# Nanobody substitutions against a DUF1844 domain-containing protein

Target, a DUF1844 domain-containing protein from a Planctomycetaceae bacterium: MTDETQPTSSEGADEAEARRRDLENLPPPRFETLIQILSTQAVVALGMVPGPNGEVTREMPLARHFIDLLAILEEKTKGNRTPEENRNIDTALHELRIAFTHTSNQLKK

Starting nanobody, numbered sequentially rather than by an antibody scheme: QVQLVETGGGLVQPGGSLRLSCTASGFISSFSIMTWYRQAPGKQRELVAVIFGDGNKTNYTDSVRGRFTISRDNTKNMVYLQMNSLKPEDTAVYYCNVLGSKSWGQGTQVTVSS

Nothing here was measured: the structures were predicted, and every statement about binding was inferred from them.

## Design 1: F52Y

F52, in the nanobody's CDR2, rested against S39, T40 and V43 on a target helix. Replacing it with tyrosine sent computed binding sharply down, and the nanobody could no longer be placed reliably. The added hydroxyl may have been hard to accommodate in this particular setting. The starting sequence remained the current lead.

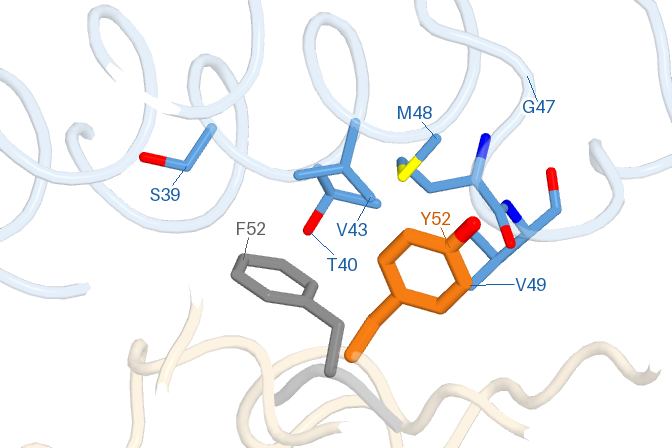
F52Y overlaid on the earlier pose near target S39, T40 and V43, with the old side chain gray, the new one orange and target residues blue. Here and below, any dashes link polar atoms that lie close in one sampled model; the description keeps to bonds found in a majority of the models.

## Design 2: I33V

I33 in CDR1 touched the target's V43 and was shortened to valine. Computed binding fell a long way, leaving no dependable model of the complex. Valine is only one carbon smaller, so this hydrophobic contact may have needed isoleucine's full reach.

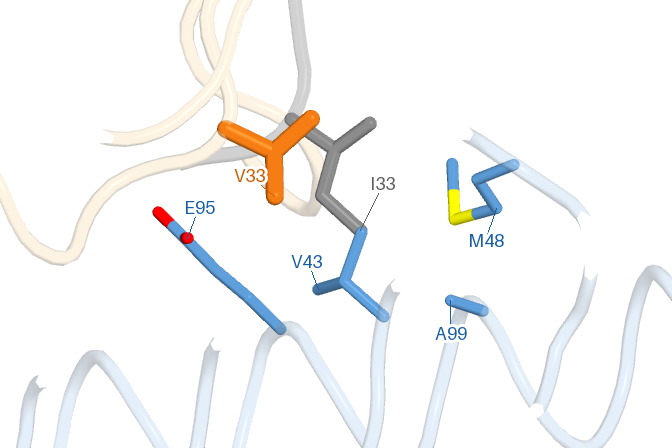
I33V beside target V43, M48, E95 and A99.

## Design 3: F31A

Alanine replaced F31, a CDR1 residue whose ring lay among the target's E32, I35, Q36, N88 and A92. The result was a large drop in computed binding and an uncertain pose. The ring had spanned two helical stretches of the target, and a methyl group probably left most of that space empty.

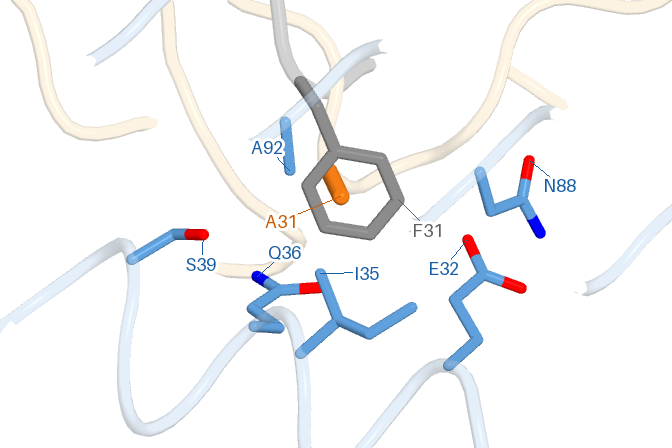
F31A among target E32, I35, Q36, N88 and A92.

## Design 4: F31T

The same ring, seated by the target's I35 and A92, was exchanged for threonine. Computed binding again went far down, with no convincing placement. Threonine can form hydrogen bonds, but it presumably could not make up for the ring's broad nonpolar surface.

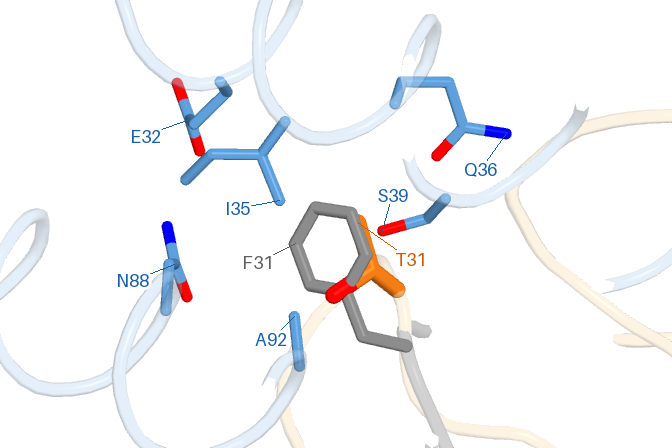
F31T with target E32, I35, Q36, N88 and A92.

## Design 5: F52Y and G100A

This design paired tyrosine at F52, which contacted the target's S39, T40 and V43, with alanine at G100 in CDR3, which only grazed target I98 and H102. Computed binding dropped steeply and the pose was unresolved. F52Y had done as much alone, so the result said little about the alanine.

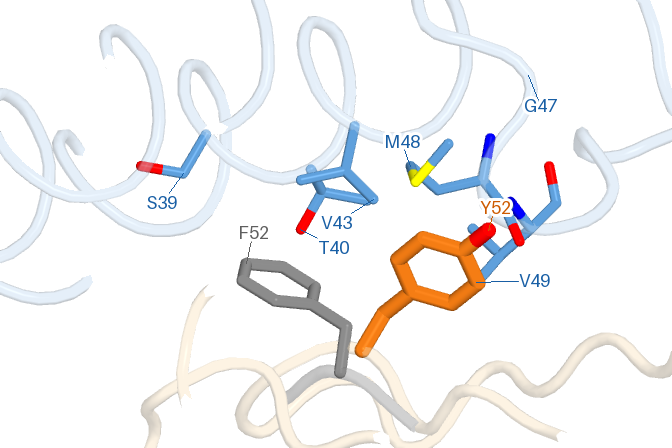
F52Y laid onto the earlier pose, near target S39, T40 and V43.

## Design 6: F31V

Valine was next to take the place of F31 between the target's I35 and A92 and their neighbors. Down went computed binding, by a wide margin, and no trustworthy pose emerged. Together with alanine and threonine, this suggested that the site needed bulk or a flat ring as well as hydrophobicity.

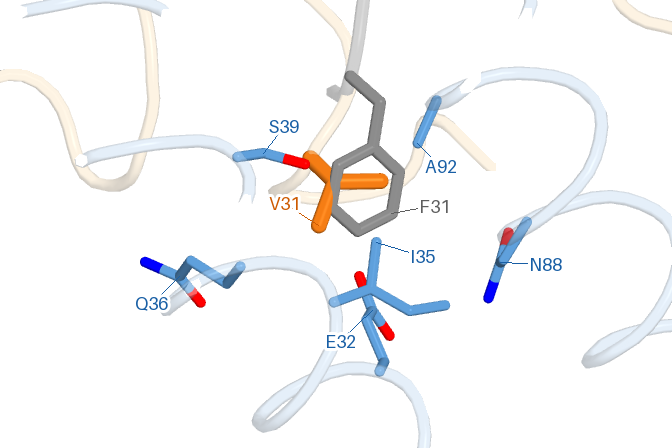
F31V surrounded by target E32, I35, Q36, N88 and A92.

## Design 7: T58V and L99Y

T58 in CDR2 brushed the target's V49 and P50, while L99 in CDR3 sat against target M48, A99 and H102. With valine and tyrosine in their respective places, computed binding went down heavily and the binding mode became uncertain. Tyrosine may have crowded the leucine's site, though the two effects could not be separated. The starting sequence was still the current lead.

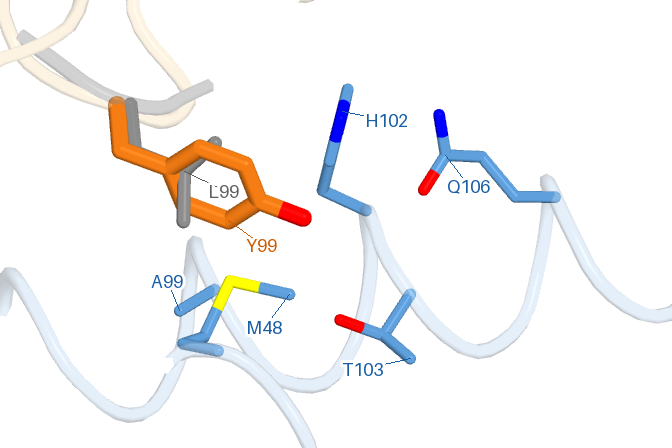
L99Y superimposed on the earlier pose, beside target M48, A99 and H102.

## Design 8: S30R

S30 in CDR1 had no consistent contact with the target. When it became arginine, computed binding went up. R30 formed a salt bridge with the target's E32 and a hydrogen bond to its Q36. The long, positively charged side chain apparently reached polar partners that serine could not, right beside the F31 site. This design became the current lead.

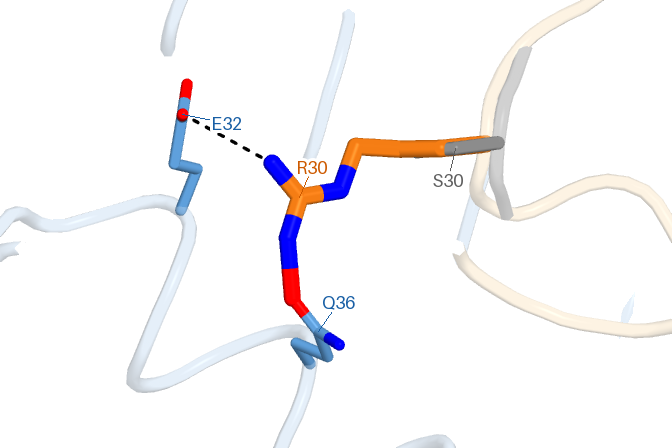
S30R with target E32 and Q36.

## Design 9: L99V

With R30 in place, valine replaced L99, the CDR3 residue lying against the target's M48, A99 and H102. Computed binding suffered a large fall, and the complex could not be modelled with confidence. Being shorter and branched closer to the backbone, valine probably failed to fill the space by target M48 and A99.

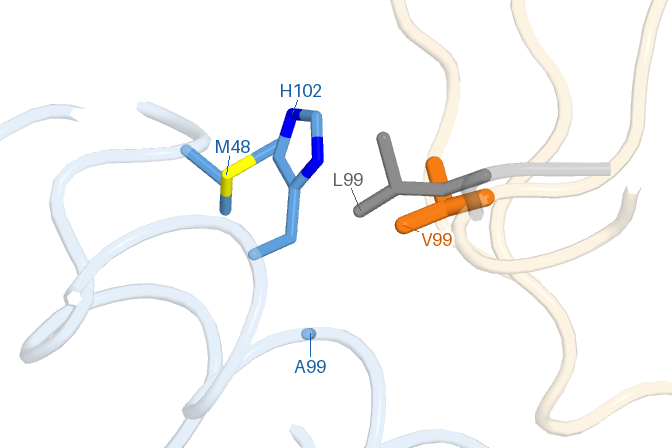
L99V overlaid on the earlier pose, near target M48, A99 and H102.

## Design 10: F52M

Methionine was substituted for F52, whose ring covered the target's S39, T40 and V43. This took computed binding far below the current lead's, with no settled pose. A flexible chain, even a hydrophobic one, seemed a poor stand-in for a rigid ring against this helix.

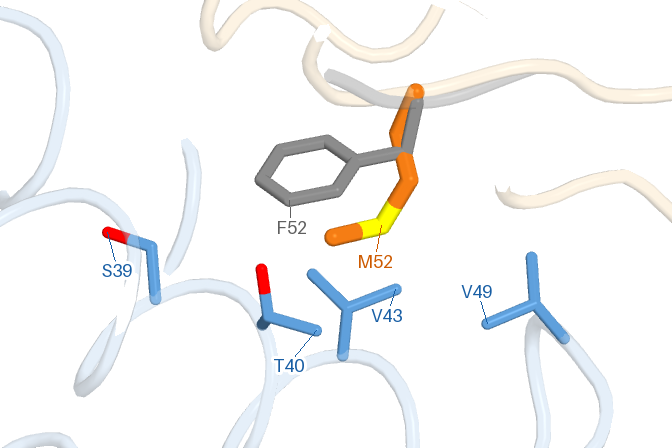
F52M laid onto the earlier pose, by target S39, T40 and V43.

## Design 11: G100A

G100, in only faint contact with the target's I98, was changed to alanine, this time as a single substitution. Computed binding rose. A100 nestled against target E95 and I98. Elsewhere, the nanobody's I33 gained contact with target M48 and a backbone hydrogen bond to target E95, while its L99 lost contact with target H102.

The methyl group may have filled a small gap and restrained the loop, letting the nanobody settle a little differently. The current lead now carried S30R and G100A.

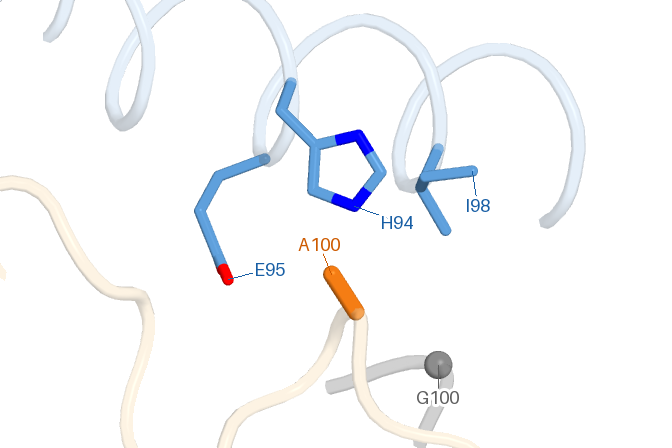
G100A next to target H94, E95 and I98.

## Design 12: F52Y and K57L

Two CDR2 residues changed together: F52, against the target's S39, T40 and V43, became tyrosine, and K57, against target V49, became leucine. Computed binding went up. Y52 made a hydrogen bond to target S39 and kept the V43 contact, though not the one with T40. L57 stayed against target V49, plausibly a more natural partner for that valine than a charged lysine.

F52Y had been very costly in designs 1 and 5, so its effect seemed to depend on the surrounding sequence. Neither substitution could be credited alone, and both were carried into the current lead.

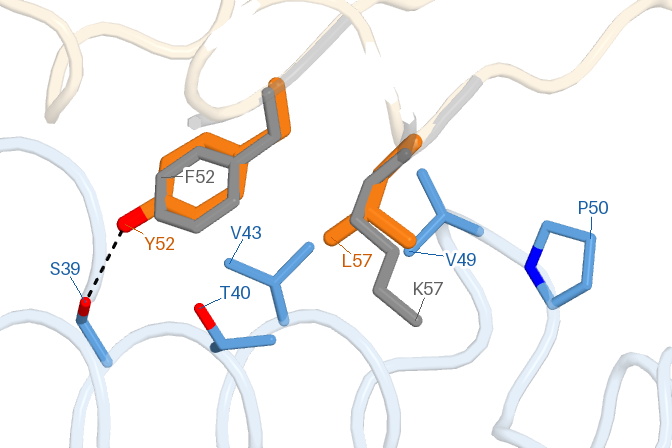
F52Y and K57L with target S39, T40, V43, V49 and P50.

## Design 13: L57I

L57, resting on the target's V49, was swapped for its isomer isoleucine. Computed binding declined sharply. I57 still touched target V49, so the contacts did not explain the loss. One possibility was that branching next to the backbone, which neither lysine nor leucine has, fitted poorly here.

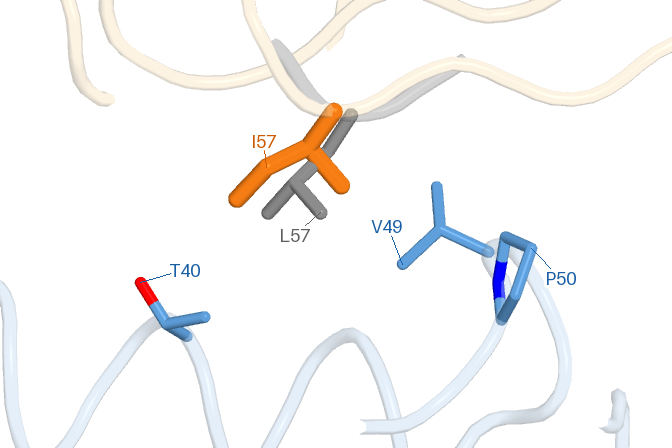
L57I near target T40, V49 and P50.

## Design 14: R30D and Y52F

Aspartate replaced R30, the partner of the target's E32 and Q36, and Y52, hydrogen-bonded to target S39 and touching V43, reverted to phenylalanine. Computed binding went down, though less drastically than in the earlier declines.

D30 found no steady partner, F52 lay against target S39, T40 and V43 without the hydrogen bond, and the nanobody's A100 gained a backbone hydrogen bond to target E95. Losing the salt bridge and putting a negative charge near target E32 probably hurt, but the missing hydroxyl may also have mattered. The current lead kept R30 and Y52.

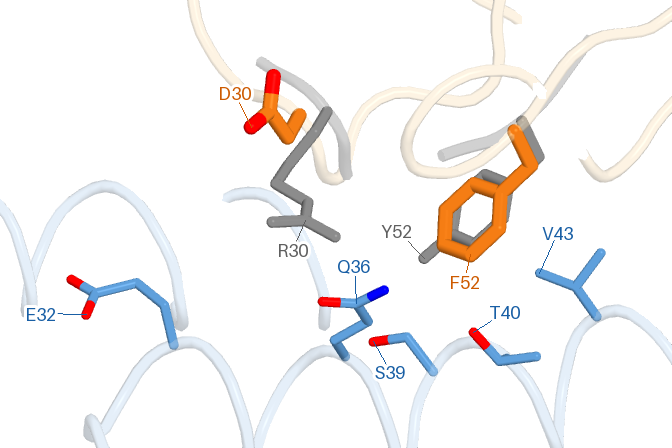
R30D and Y52F with target E32, Q36, S39, T40 and V43.

## Design 15: R30N and L57T

Here R30, bonded to the target's E32 and Q36, became asparagine, and L57, against target V49, became threonine. A steep fall in computed binding followed, without a credible pose. Asparagine cannot make a salt bridge, and threonine is polar and branched like isoleucine, so either could have been responsible.

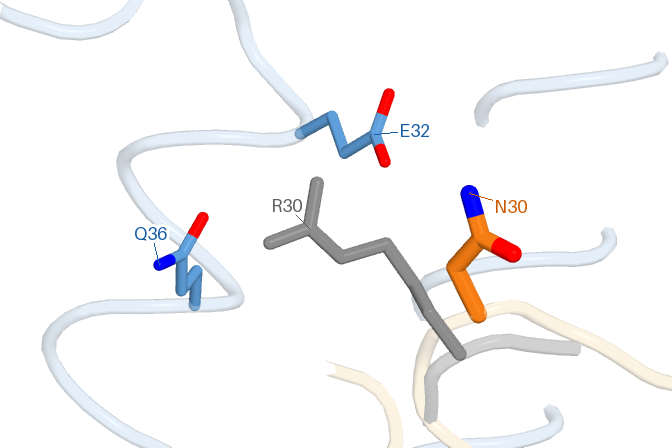
R30N superimposed on the earlier pose, near target E32 and Q36.

## Design 16: Y52T and N59D

Y52, which met the target's S39 and V43, became threonine. Aspartate replaced N59, a CDR2 residue that hydrogen-bonded to the backbone of target M48 and leaned on M48 and P50. Computed binding went far down, and the model lost any reliable placement. Threonine removed the ring, while aspartate added a charge and lacked the amide that could donate a hydrogen bond. Both were plausible causes.

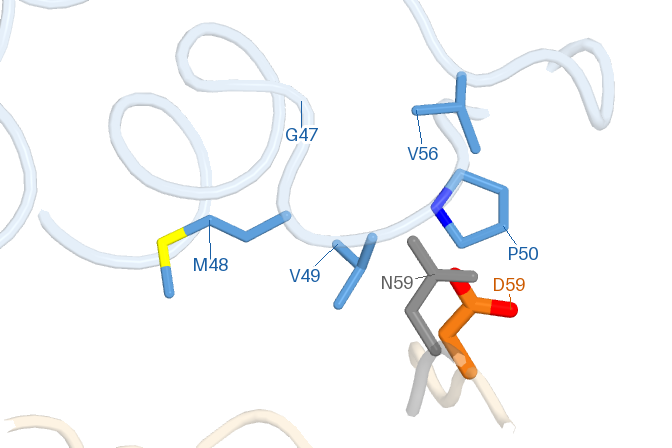
N59D beside target G47, M48, V49 and P50.

## Design 17: Y52H

Histidine was tried in place of Y52, with its hydrogen bond to the target's S39 and its contact with V43. Computed binding dropped by a large amount. H52 still touched both target residues, but the hydrogen bond was gone. Since phenylalanine had managed without that bond, histidine's smaller, more polar ring was probably part of the problem.

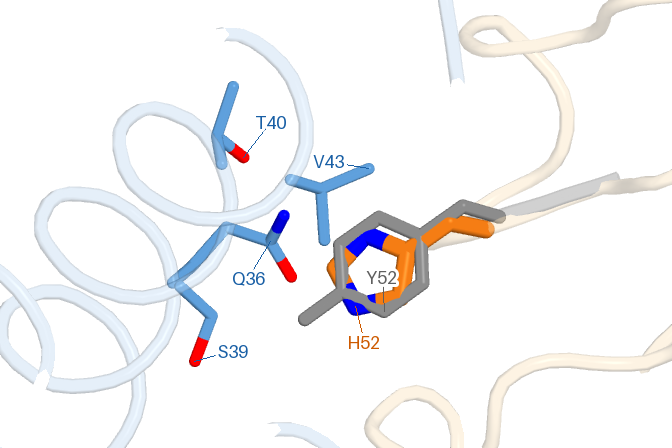
Y52H with target Q36, S39, T40 and V43.

## Design 18: S29I and T58S

S29 in CDR1, which touched the target's T91, became isoleucine, and T58, at the fringe of target V49 and P50, became serine. Computed binding fell heavily, and the pose was indeterminate. Isoleucine might have been too bulky, or serine might have supported CDR2 less well, but neither was tested alone.

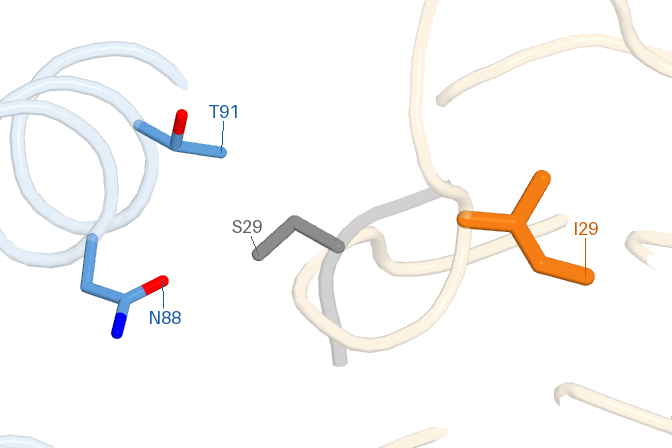
S29I overlaid on the earlier pose, near target N88 and T91.

## The resulting nanobody

Design 12 was the best overall, carrying S30R, F52Y, K57L and G100A. Its computed binding was far above that of the starting nanobody, and its interface was predicted with confidence.

Final sequence: QVQLVETGGGLVQPGGSLRLSCTASGFISRFSIMTWYRQAPGKQRELVAVIYGDGNLTNYTDSVRGRFTISRDNTKNMVYLQMNSLKPEDTAVYYCNVLASKSWGQGTQVTVSS

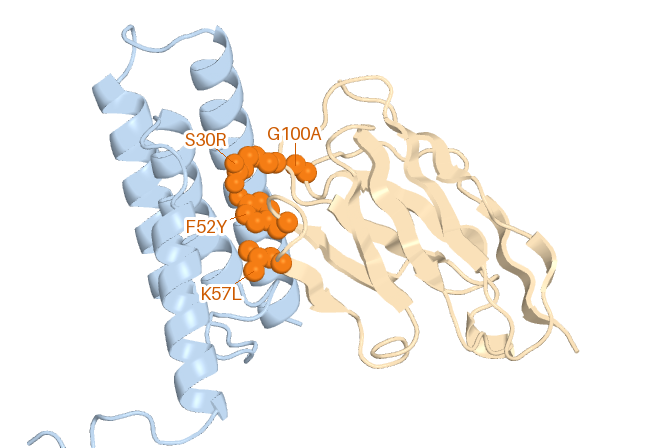
The whole final complex, with the target pale blue, the nanobody pale orange and the side chains that differ from the start as orange spheres.

## What this target wants from a binder

In CDR1, the predictions favored the large ring of F31 by the target's I35 and A92, and a long positive side chain, R30, reaching target E32 and Q36. Isoleucine was preferred to valine at nanobody position 33, which ended up against target M48 and E95.

In CDR2, they favored a six-membered aromatic ring at position 52 over the target's V43. Tyrosine added a hydrogen bond to target S39, but was favorable only in a design that also had R30, L57 and A100. Leucine at 57 suited target V49, and N59 held the backbone of target M48. In CDR3, the preferred pair was L99 against target M48 and A99, and the small A100 against target E95 and I98.

The predictions argued against shrinking nanobody residues 31, 33 or 99, against methionine or histidine at 52, and against isoleucine at 57. Substitutions at 29, 58 and 59, like D30, N30, T52, T57 and Y99, lowered computed binding only as members of pairs, so the case against each was weaker.